# Antibody substitutions at the surface of a Geoalkalibacter HPt domain

The binding site on this HPt domain-containing protein from Geoalkalibacter posed a mixed chemical problem. Its helices and loops placed acidic and basic groups beside prolines, aliphatic side chains and aromatic rings, so a binder had to cover nonpolar surface while compensating polar groups for the water they lost.

Target sequence: MSSNTLPPPVDLTDLIEDLGSQKSVISSLIEQFNIDCPRYVRTLNEAICQKDGAKIEKTAHSMKSLLGIFQALQAYALAEEVEQRGRENKFEGIDALAVELNQEVERVQTYLARF

Starting antibody Fv: VH: QVQLVQSGAEVKKPGASVKVSCKASGYTFELLHIHWVRQAPGQGLEYMGWILNDNGETNYAQKFQGRVTMTRDTSISTVYMEVRRLRSDDTAVYYCATLGNRNDVWGQGTLVTVSS VL: DIVMTQSPSSLSASVGDRVTITCRASQNVYKNLHWYQHEPGKAPKLLIYAASNLGGGVTSRFSGSGSGTDFTLTISTLQPEDFATYYCLQRFGAIDTFGGGTKVDIK

This is the structural model for those sequences.
């Protein structure tokens, strides 16, 4: 599947309606995402390596909160699936799922950098 | 408060083109993604496609590939949607929208009538 | 494009009835499925977002459930203002797609 068939990785409609015309607040949220998201990706990868289901669940939950700010629907859906697998201690195939999640998160970061 | 105001109703003949405008106000235009949806009389809602206002990137539903073009003019905060080679079954109300999870903003709709 | 199959296409019901409407997606959309209420001449109104969350100002008579490919909208106690057409919309694919709609008419 080519990149031309991918949906936009975020949508800012909810954020704009919630914050009004405050560009500086939106920019600050993007900056905080760029700080926090790599830390959560690293923490998640470590938790998967250790097969620590509780830490996988908690980290994926935190990633969902960040992704939800920007309505990053594709990344959010993948993070939710990772969260569920952590909750249930189901690690089969979780490495591949984590790769997909990391790719979508990178799409989010690349998109947000345009602003 | 984002607001979307569309151009007025149009009457066209088969084979012609129509270009509907959608002017955004209330926030920074380049942060918006604009979706287009239509409804023909007696029919359901039909998704047409989207445009990213920052760089003009578009994608269209398969049914409209090759006949629909969306563009924007950032200097006047306006998106355009053009349908070419109009047919009678293109008669519909056309809406522009921003679609959030919790918050939607819809234009008022533009009736396009295609008749000979 | 992801195909959304909505059923029934229409139904007749009385005030006070429980109404159930279903959508099936042609592929996994996770929970990226929204429900809209639509009256002719007006813009669609968001009822349920992300499968199960109430839209702003939406009465709790409406509820949504499901994930993956199978989704349900329920109206617990139908009111006169609920006679309208209802649409599901998936927002996971590269292009959003609506279901065919369900017209709820007075019996």
């Amino acid at each position: 599947m080519s990149s031309n068939t991918l949906p936009p990785p975020v949508d800012l409609t909810d954020l704009i309606e919630d914050l009004g015309s405050q560009k500086s607040v939106i920019s600050s949220l993007i900056e905080q995402f760029n700080i926090d998201c790599p830390r959560y990706v690293r923490t998640l990868n470590e938790a998967i390596c250790q097969k620590d289901g509780a830490k996988i669940e908690k980290t994926a939950h935190s990633m969902k909160s960040l992704l939800g700010i920007f309505q990053a629907l594709q990344a959010y859906a993948l993070a939710e699936e990772v969260e569920q697998r952590g909750r249930e201690n189901k690690f089969e195939g979780i490495d591949a799922l984590a790769v997909e999640l990391n790719q979508e998160v990178e799409r989010v970061q690349t998109y947000l950098a345009r602003f | 408060q984002v607001q979307l105001v569309q151009s007025g109703a149009e009457v066209k003949k088969p084979g012609a083109s129509v270009k509907v405008s959608c002017k955004a106000s209330g926030y920074t235009f380049e942060l918006l993604h604009i979706h287009w949806v239509r409804q023909a009389p007696g029919q359901g809602l039909e998704y047409m496609g989207w445009i990213l206002n920052d760089n003009g990137e578009t994608n269209y539903a398969q049914k409209f590939q090759g006949r629909v073009t969306m563009t924007r003019d950032t200097s006047i905060s306006t998106v355009y949607m053009e349908v070419r080679r109009l047919r009678s079954d293109d008669t519909a109300v056309y809406y522009c929208a921003t679609l959030g999870n919790r918050n939607d903003v819809w234009g008022q709709g533009t009736l396009v009538t295609v008749s000979s | 494009d992801i195909v959304m199959t909505q059923s029934p296409s229409s139904l007749s019901a009385s005030v006070g009835d429980r109404v159930t409407i279903t959508c099936r997606a042609s592929q996994n959309v996770y929970k990226n499925l929204h429900w809209y209420q639509h009256e002719p001449g007006k813009a669609p109104k968001l009822l349920i977002y992300a499968a199960s969350n109430l839209g702003g100002g939406v009465t709790s008579r409406f509820s949504g459930s499901g994930s993956g490919t199978d989704f349900t909208l329920t109206i617990s106690t139908l009111q006169p203002e609920d006679f309208a057409t209802y649409y599901c919309l998936q927002r996971f694919g590269a292009i959003d797609t609506f279901g065919g709609g369900t017209k709820v008419d007075i019996k």

All structures and binding effects described here were computed, and none was measured. The prefixes H: and L: mark the antibody's heavy and light chains, and unprefixed residues belong to the target. Numbering is sequential along each chain rather than following an antibody scheme. Each round modified the current lead, the best design up to that point.

## Round 1: H:L52H/H:T98D/H:L99S

The predicted interaction of the H:L52H/H:T98D/H:L99S variant lost much strength against the starting design. Originally, H:L52 lay against P8, H:T98 against T13, and H:L99 made a backbone hydrogen bond to Q71. The variant could not be placed reliably, leaving the cause unresolved.

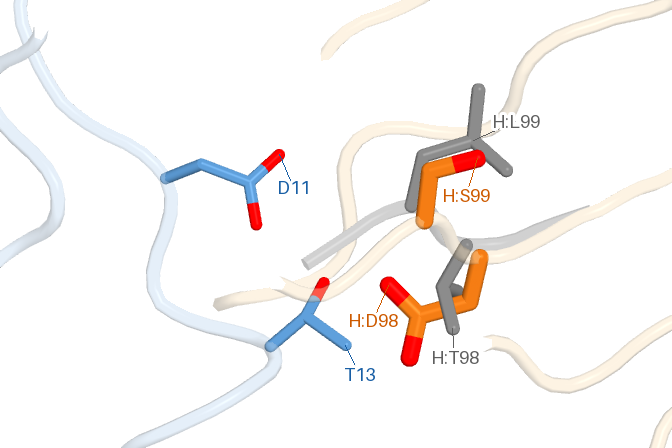
H:T98D/H:L99S overlaid on the earlier pose near D11 and T13, with old side chains gray, new ones orange and target residues blue. Dashes in these pictures mark polar contacts in a single prediction; the text counts only contacts that most of the models share.

## Round 2: H:G100Y

With H:G100Y engineered in, the antibody was predicted to be a far looser partner. The glycine had grazed D11, T13, D14 and Q71. No dependable binding geometry emerged for tyrosine, perhaps because the loop lacked room or needed glycine's flexibility.

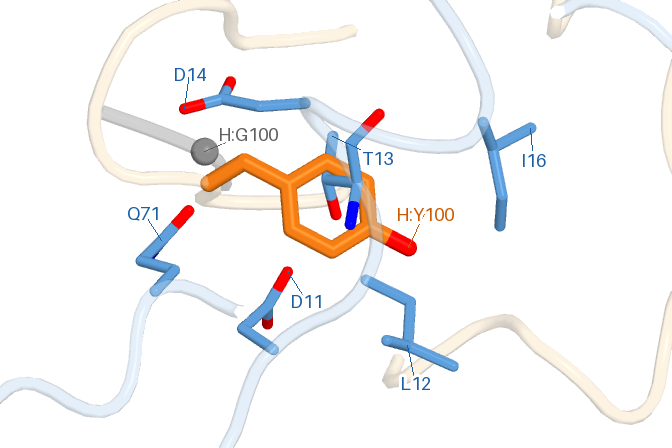
H:G100Y overlaid on the earlier pose near D11, T13, D14 and Q71.

## Round 3: H:L32V

Introducing H:L32V raised predicted binding, and this variant became the current lead. Leucine had brushed I16, while valine lightly touched both T13 and I16. The benefit may have been indirect: H:H33 exchanged its hydrogen bond to Y111 for one to the V10 backbone, and H:W50 gained contact with P7.

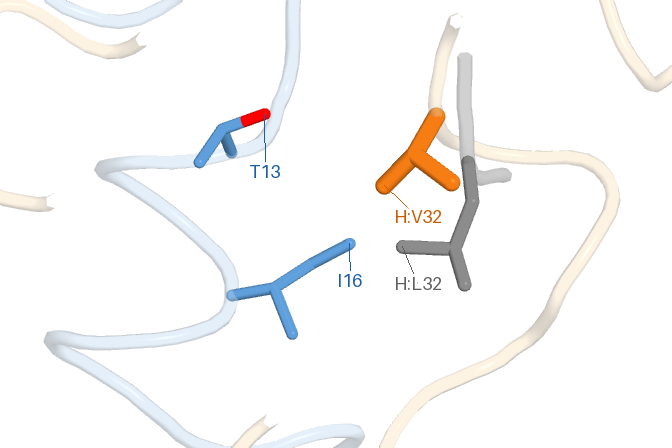
H:L32V beside T13 and I16.

## Round 4: H:N55R/L:F92W/L:D96T

When H:N55R/L:F92W/L:D96T was introduced, the modelled complex was tighter, and all three substitutions were carried forward. The larger ring of L:W92 reached L78 instead of A77 while retaining the Q74 contacts. H:R55 rested against R114 despite their like charges, and L:T96, like the aspartate before it, made no lasting contact. Salt bridges appeared from H:E57 to R114 and from L:R91 to D11. This round alone could not apportion the gain.

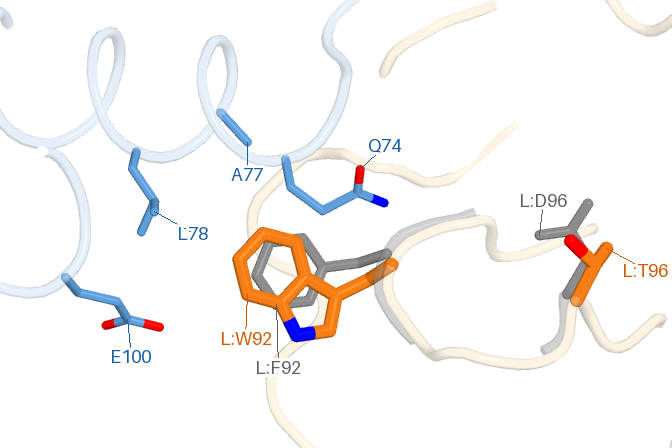
L:F92W/L:D96T with Q74, A77, L78 and E100.

## Round 5: H:T28S

With H:T28S introduced, computed affinity held roughly steady, and the current lead stayed. Threonine had skimmed K23, whereas serine made a backbone hydrogen bond to S21. Loss of the backbone bond from H:N101 to Q71 may have offset this.

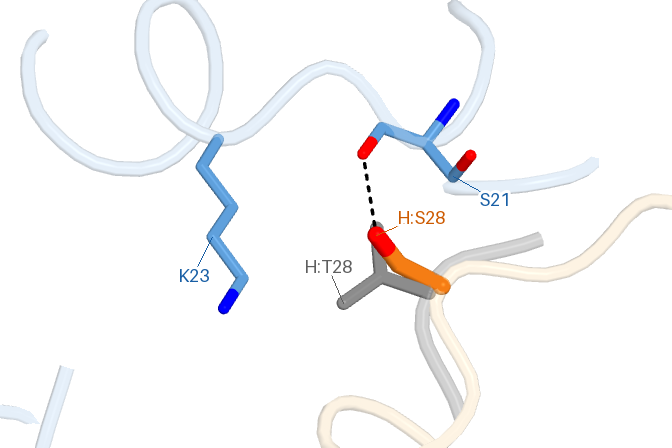
H:T28S near S21 and K23.

## Round 6: H:V32L/H:L99Y

The H:V32L/H:L99Y variant was predicted to bind better and was kept as the current lead. The restored leucine met I16 more fully than valine had. H:Y99 preserved the backbone hydrogen bond to Q71, added one to T13 and lay against D11, while H:H33 regained its bond to Y111. Since valine had earlier outperformed leucine, either tyrosine outweighed the reversal or the preference depended on context.

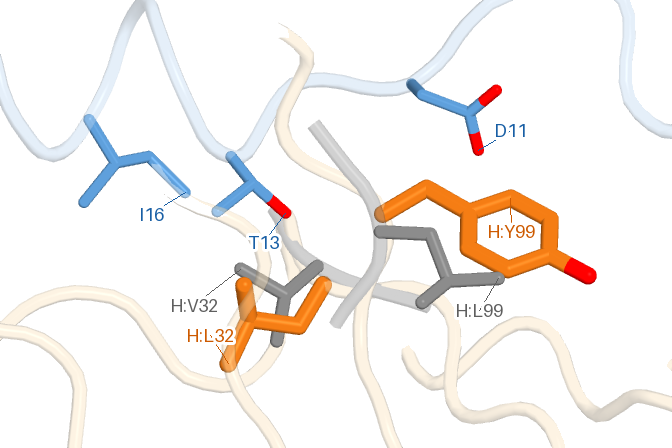
H:V32L/H:L99Y with D11, T13 and I16.

## Round 7: H:Y99H/L:K31R/L:N32R

The modelled interaction of H:Y99H/L:K31R/L:N32R kept about the strength of the current lead and did not displace it. Histidine retained tyrosine's backbone bonds but lost the D11 contact. L:R31 formed a salt bridge with E80, and L:R32 added packing against L73 and Q74. These gains and losses may have cancelled.

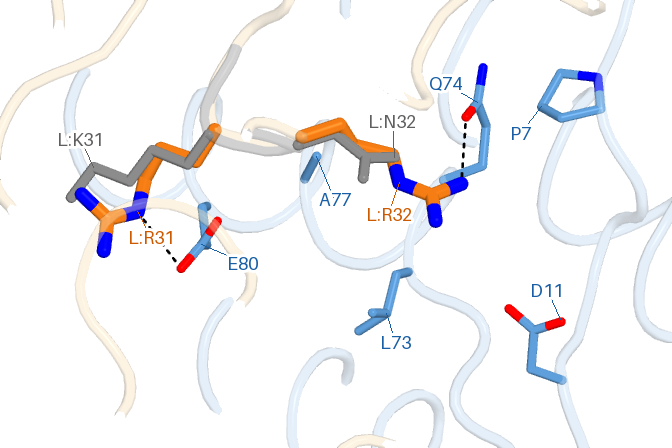
L:K31R/L:N32R near L73, Q74, A77 and E80.

## Round 8: H:E30G/H:W50Y/H:Y99F

Engineering in H:E30G/H:W50Y/H:Y99F gave the target a much looser predicted partner. H:W50 had covered P7 and P8, whereas tyrosine covered only P8, although it hydrogen-bonded to the L6 backbone. H:F99 lost the D11 contact, and H:G30, like glutamate, merely grazed F115. Prolines stack well on broad aromatic rings, making the loss of tryptophan a plausible but unisolated cause.

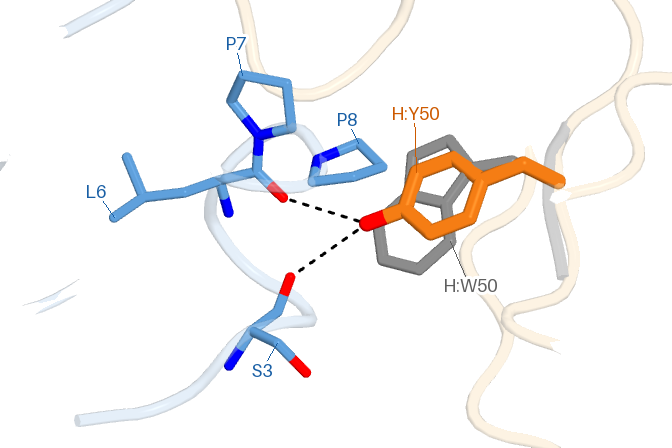
H:W50Y beside S3, L6, P7 and P8.

## Round 9: H:T28S/H:Y99L/H:D104S

Introducing H:T28S/H:Y99L/H:D104S left predicted binding essentially intact, and the current lead stood. Leucine kept the Q71 backbone bond but relinquished D11 and T13, and neither serine engaged the target appreciably. Renewed links from H:N101 to Q71 and L:R91 to D11 may have compensated. Tyrosine thus appeared dispensable in this combination.

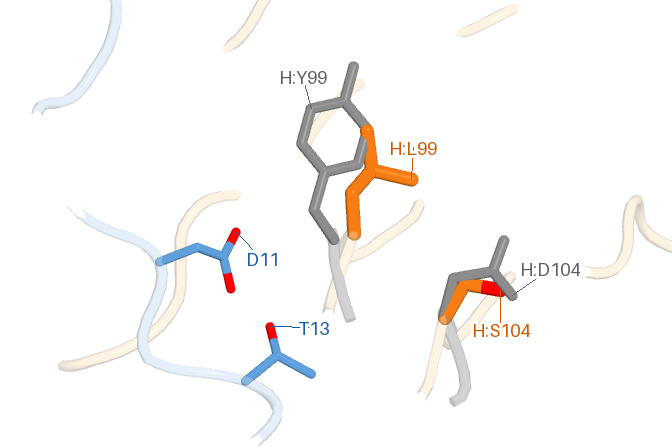
H:Y99L/H:D104S with D11 and T13.

## Round 10: H:L52D/H:D54N

When H:L52D/H:D54N was introduced, the computed complex was far weaker. The salt bridge to R114 passed from H:D54 to H:D52, but leucine's contact with P8 disappeared and H:H33 lost its hold on V10. Relocating the charge probably sacrificed useful nonpolar packing for little electrostatic return.

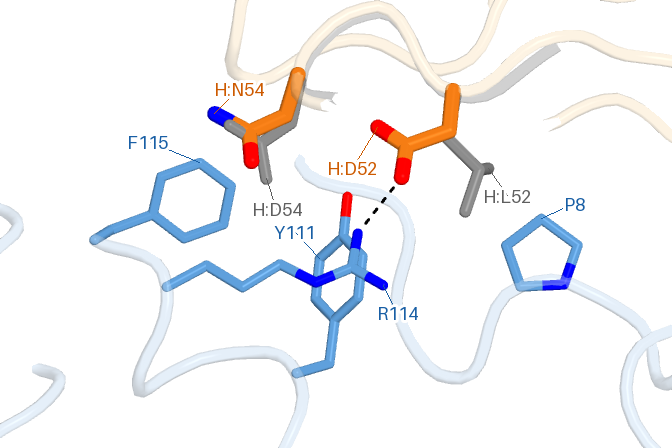
H:L52D/H:D54N near P8, Y111, R114 and F115.

## Round 11: H:T28S

With H:T28S introduced into the round 6 design, predicted affinity again barely moved, and the substitution was not retained. Serine settled against I16, which threonine had only brushed. Two neutral results with different contacts suggested a tolerant edge of the interface.

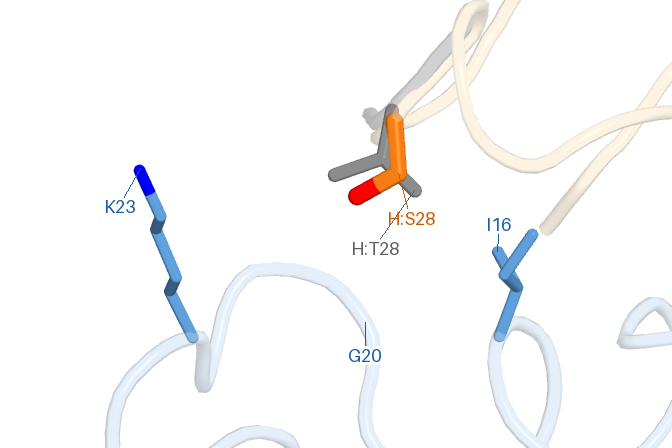
H:T28S near I16, G20 and K23.

## Round 12: H:H33D/H:Y99L/L:W92F

The H:H33D/H:Y99L/L:W92F variant was dropped, as it was predicted to bind far worse. Aspartate kept histidine's hydrogen bond to Y111 but lost V10 and placed negative charge near D11, a likely source of repulsion. H:L99 gave up D11 and T13, while L:F92 lost L78 and the backbone bond to Q74, so the penalty may have been shared.

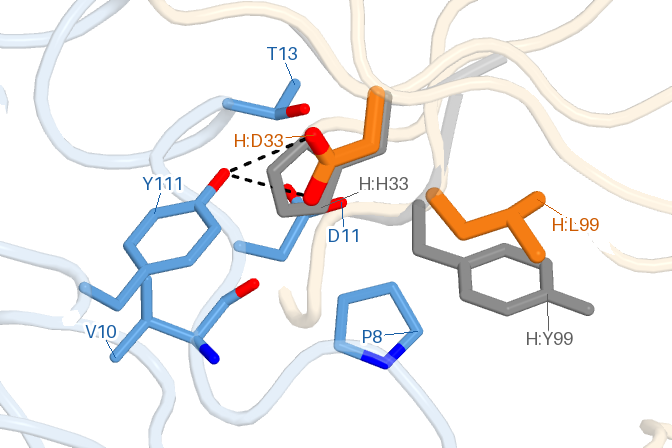
H:H33D/H:Y99L with P8, V10, D11, T13 and Y111.

## Round 13: H:Y99R/H:N103F/L:A94S

The interaction made by H:Y99R/H:N103F/L:A94S lost a great deal of predicted strength against the current lead. Arginine formed a salt bridge with E17 but lacked tyrosine's backbone bonds to T13 and Q71. H:F103 found no stable contact, and L:S94 replaced packing against T5 and L6 with hydrogen bonds to T5. The antibody also shifted on the target, obscuring individual effects.

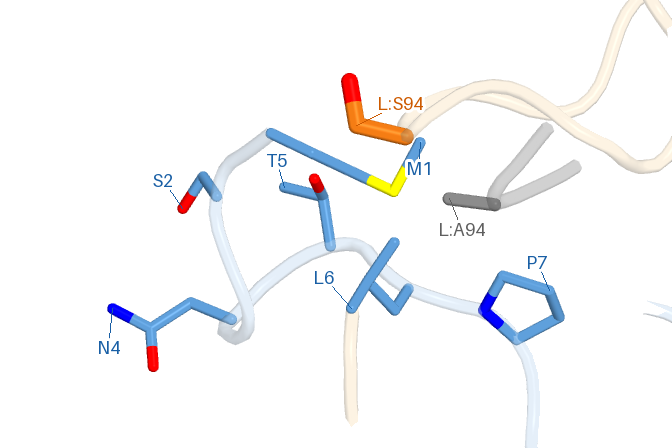
L:A94S beside N4, T5, L6 and P7.

## Round 14: H:L52Y

With H:L52Y built in, the antibody was expected to be a looser partner. Tyrosine lay against Y111 instead of P8, H:H33 lost V10, and H:D54 lost contact with F115. As in round 10, replacing this leucine seemed to unsettle its neighbours, although the replacements differed greatly in chemistry.

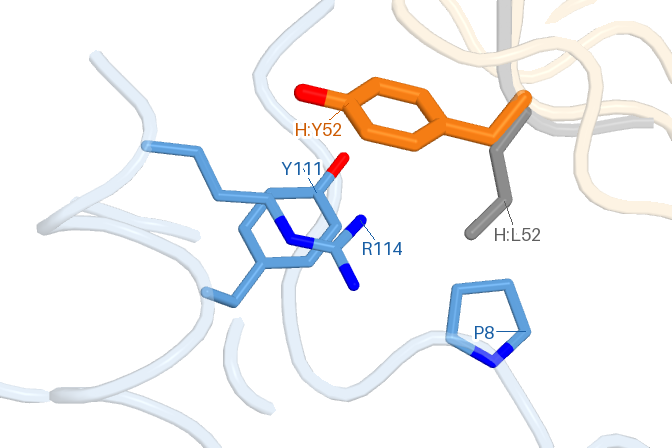
H:L52Y with P8, Y111 and R114.

## Round 15: L:W92F

Introducing L:W92F lowered computed binding. Phenylalanine preserved the Q74 contacts but no longer reached L78. This single reversal isolated a contribution from tryptophan, probably the extra nonpolar surface covered by its larger ring.

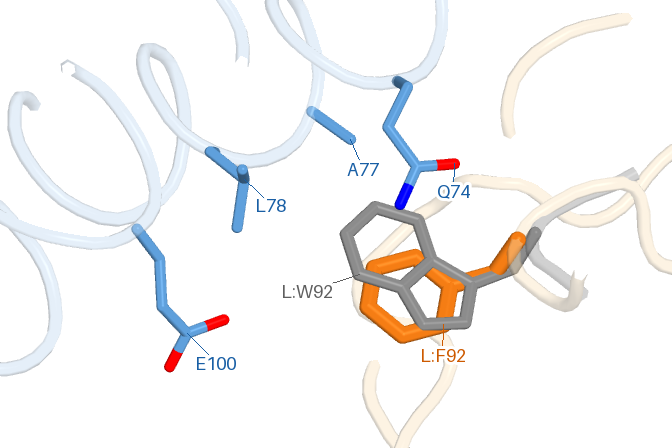
L:W92F beside Q74, A77, L78 and E100.

## Round 16: H:D54S/H:Y99W

When H:D54S/H:Y99W was introduced, the predicted complex was weaker. Serine offered R114 a hydrogen bond in place of a salt bridge. H:W99 kept the T13 backbone bond but lost Q71 and D11. Either change could have been responsible.

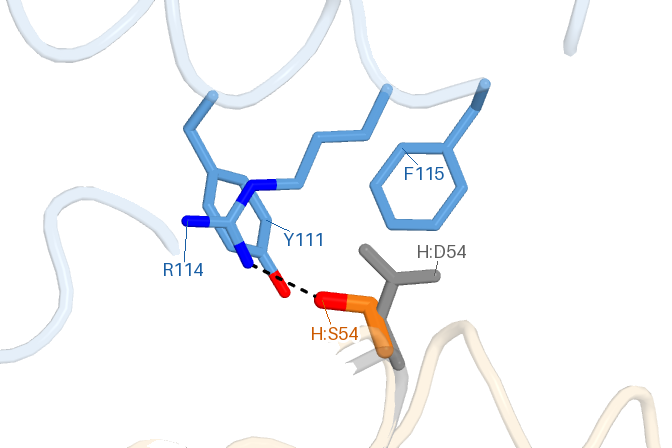
H:D54S near Y111, R114 and F115.

## Round 17: H:H35Q/H:D54S/H:G100V

With H:H35Q/H:D54S/H:G100V introduced, predicted affinity fell sharply, and no reliable complex emerged. In the current lead, H:H35 grazed D11, H:D54 paired with R114, and H:G100 skirted T13, D14 and Q71. The resemblance to round 2 implicated the loss of glycine, though the other substitutions may have contributed.

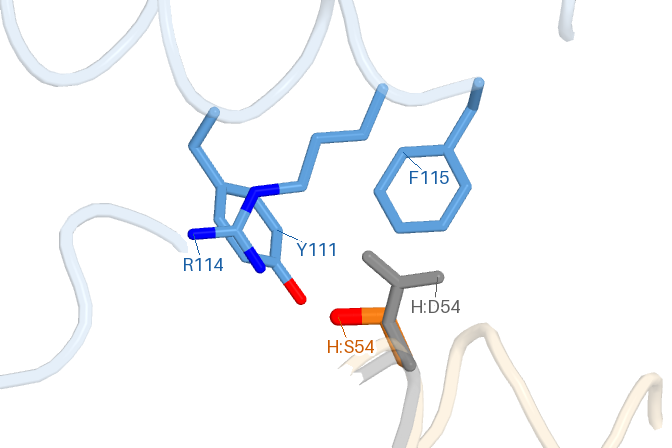
H:D54S overlaid on the earlier pose near Y111, R114 and F115.

## Round 18: H:R55D/L:G93S

The H:R55D/L:G93S variant was predicted to bind worse and was set aside. Aspartate replaced a like-charge contact with a salt bridge to R114, but H:E57 lost its own bridge to that residue, suggesting competition between the acids. L:S93, like glycine, only brushed P7, while L:Y30 lost contact with L97. The contacts did not establish which substitution mattered.

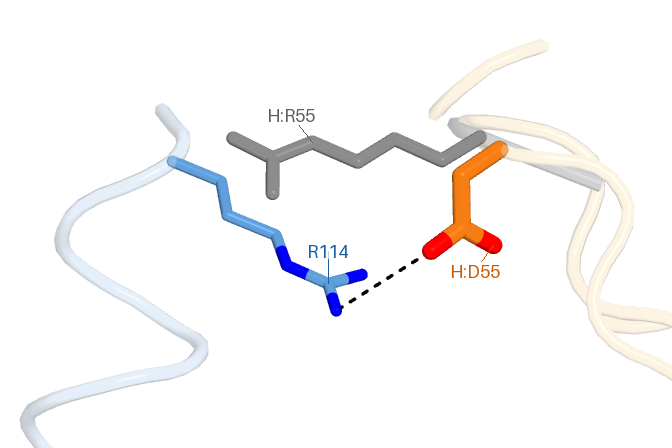
H:R55D beside R114.

## The resulting design

The best design was that of round 6, which was predicted to bind far better than the start. It carried H:N55R/H:L99Y/L:F92W/L:D96T, with H:L32 restored.

Final sequence: VH: QVQLVQSGAEVKKPGASVKVSCKASGYTFELLHIHWVRQAPGQGLEYMGWILNDRGETNYAQKFQGRVTMTRDTSISTVYMEVRRLRSDDTAVYYCATYGNRNDVWGQGTLVTVSS VL: DIVMTQSPSSLSASVGDRVTITCRASQNVYKNLHWYQHEPGKAPKLLIYAASNLGGGVTSRFSGSGSGTDFTLTISTLQPEDFATYYCLQRWGAITTFGGGTKVDIK

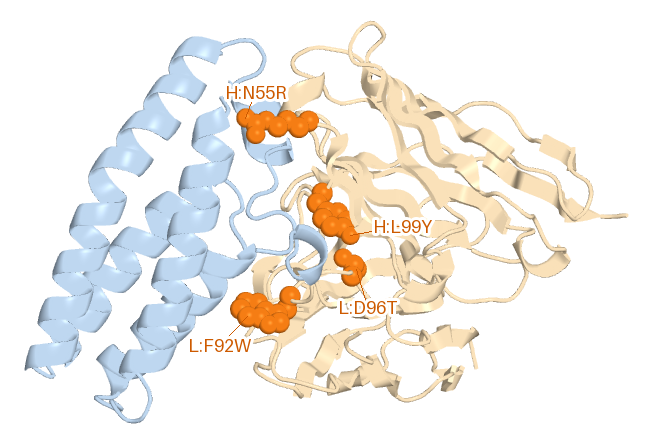
The whole final complex, with the target pale blue, the antibody pale orange and side chains that differ from the start as orange spheres.

## What the target asked of a binder

The predictions favored well-fitted nonpolar contacts: H:W50 over P7 and P8, H:L52 against P8, H:L31 and H:L32 around I16, and L:W92 spanning Q74 and L78. Single substitutions directly supported leucine over tyrosine at H:52 and tryptophan over phenylalanine at L:92. At H:32, both valine and leucine appeared in improved designs.

Among polar contacts, the favored arrangement had H:H33 bonding to V10 and Y111, acidic H:D54 and H:E57 meeting R114, and basic H:R102 pairing with D14 and D18, although none was tested alone. Glycine was preferred at H:100. Position H:99 accepted tyrosine, leucine or histidine in suitable combinations, each preserving the backbone bond to Q71.

The predictions argued against enlarging H:G100, shrinking either interface tryptophan, or putting an acid at H:33 near D11, with the evidence for H:50 and H:33 coming only from combined substitutions. They also disfavored new salt bridges obtained at the expense of existing packing, backbone hydrogen bonds or charge pairs.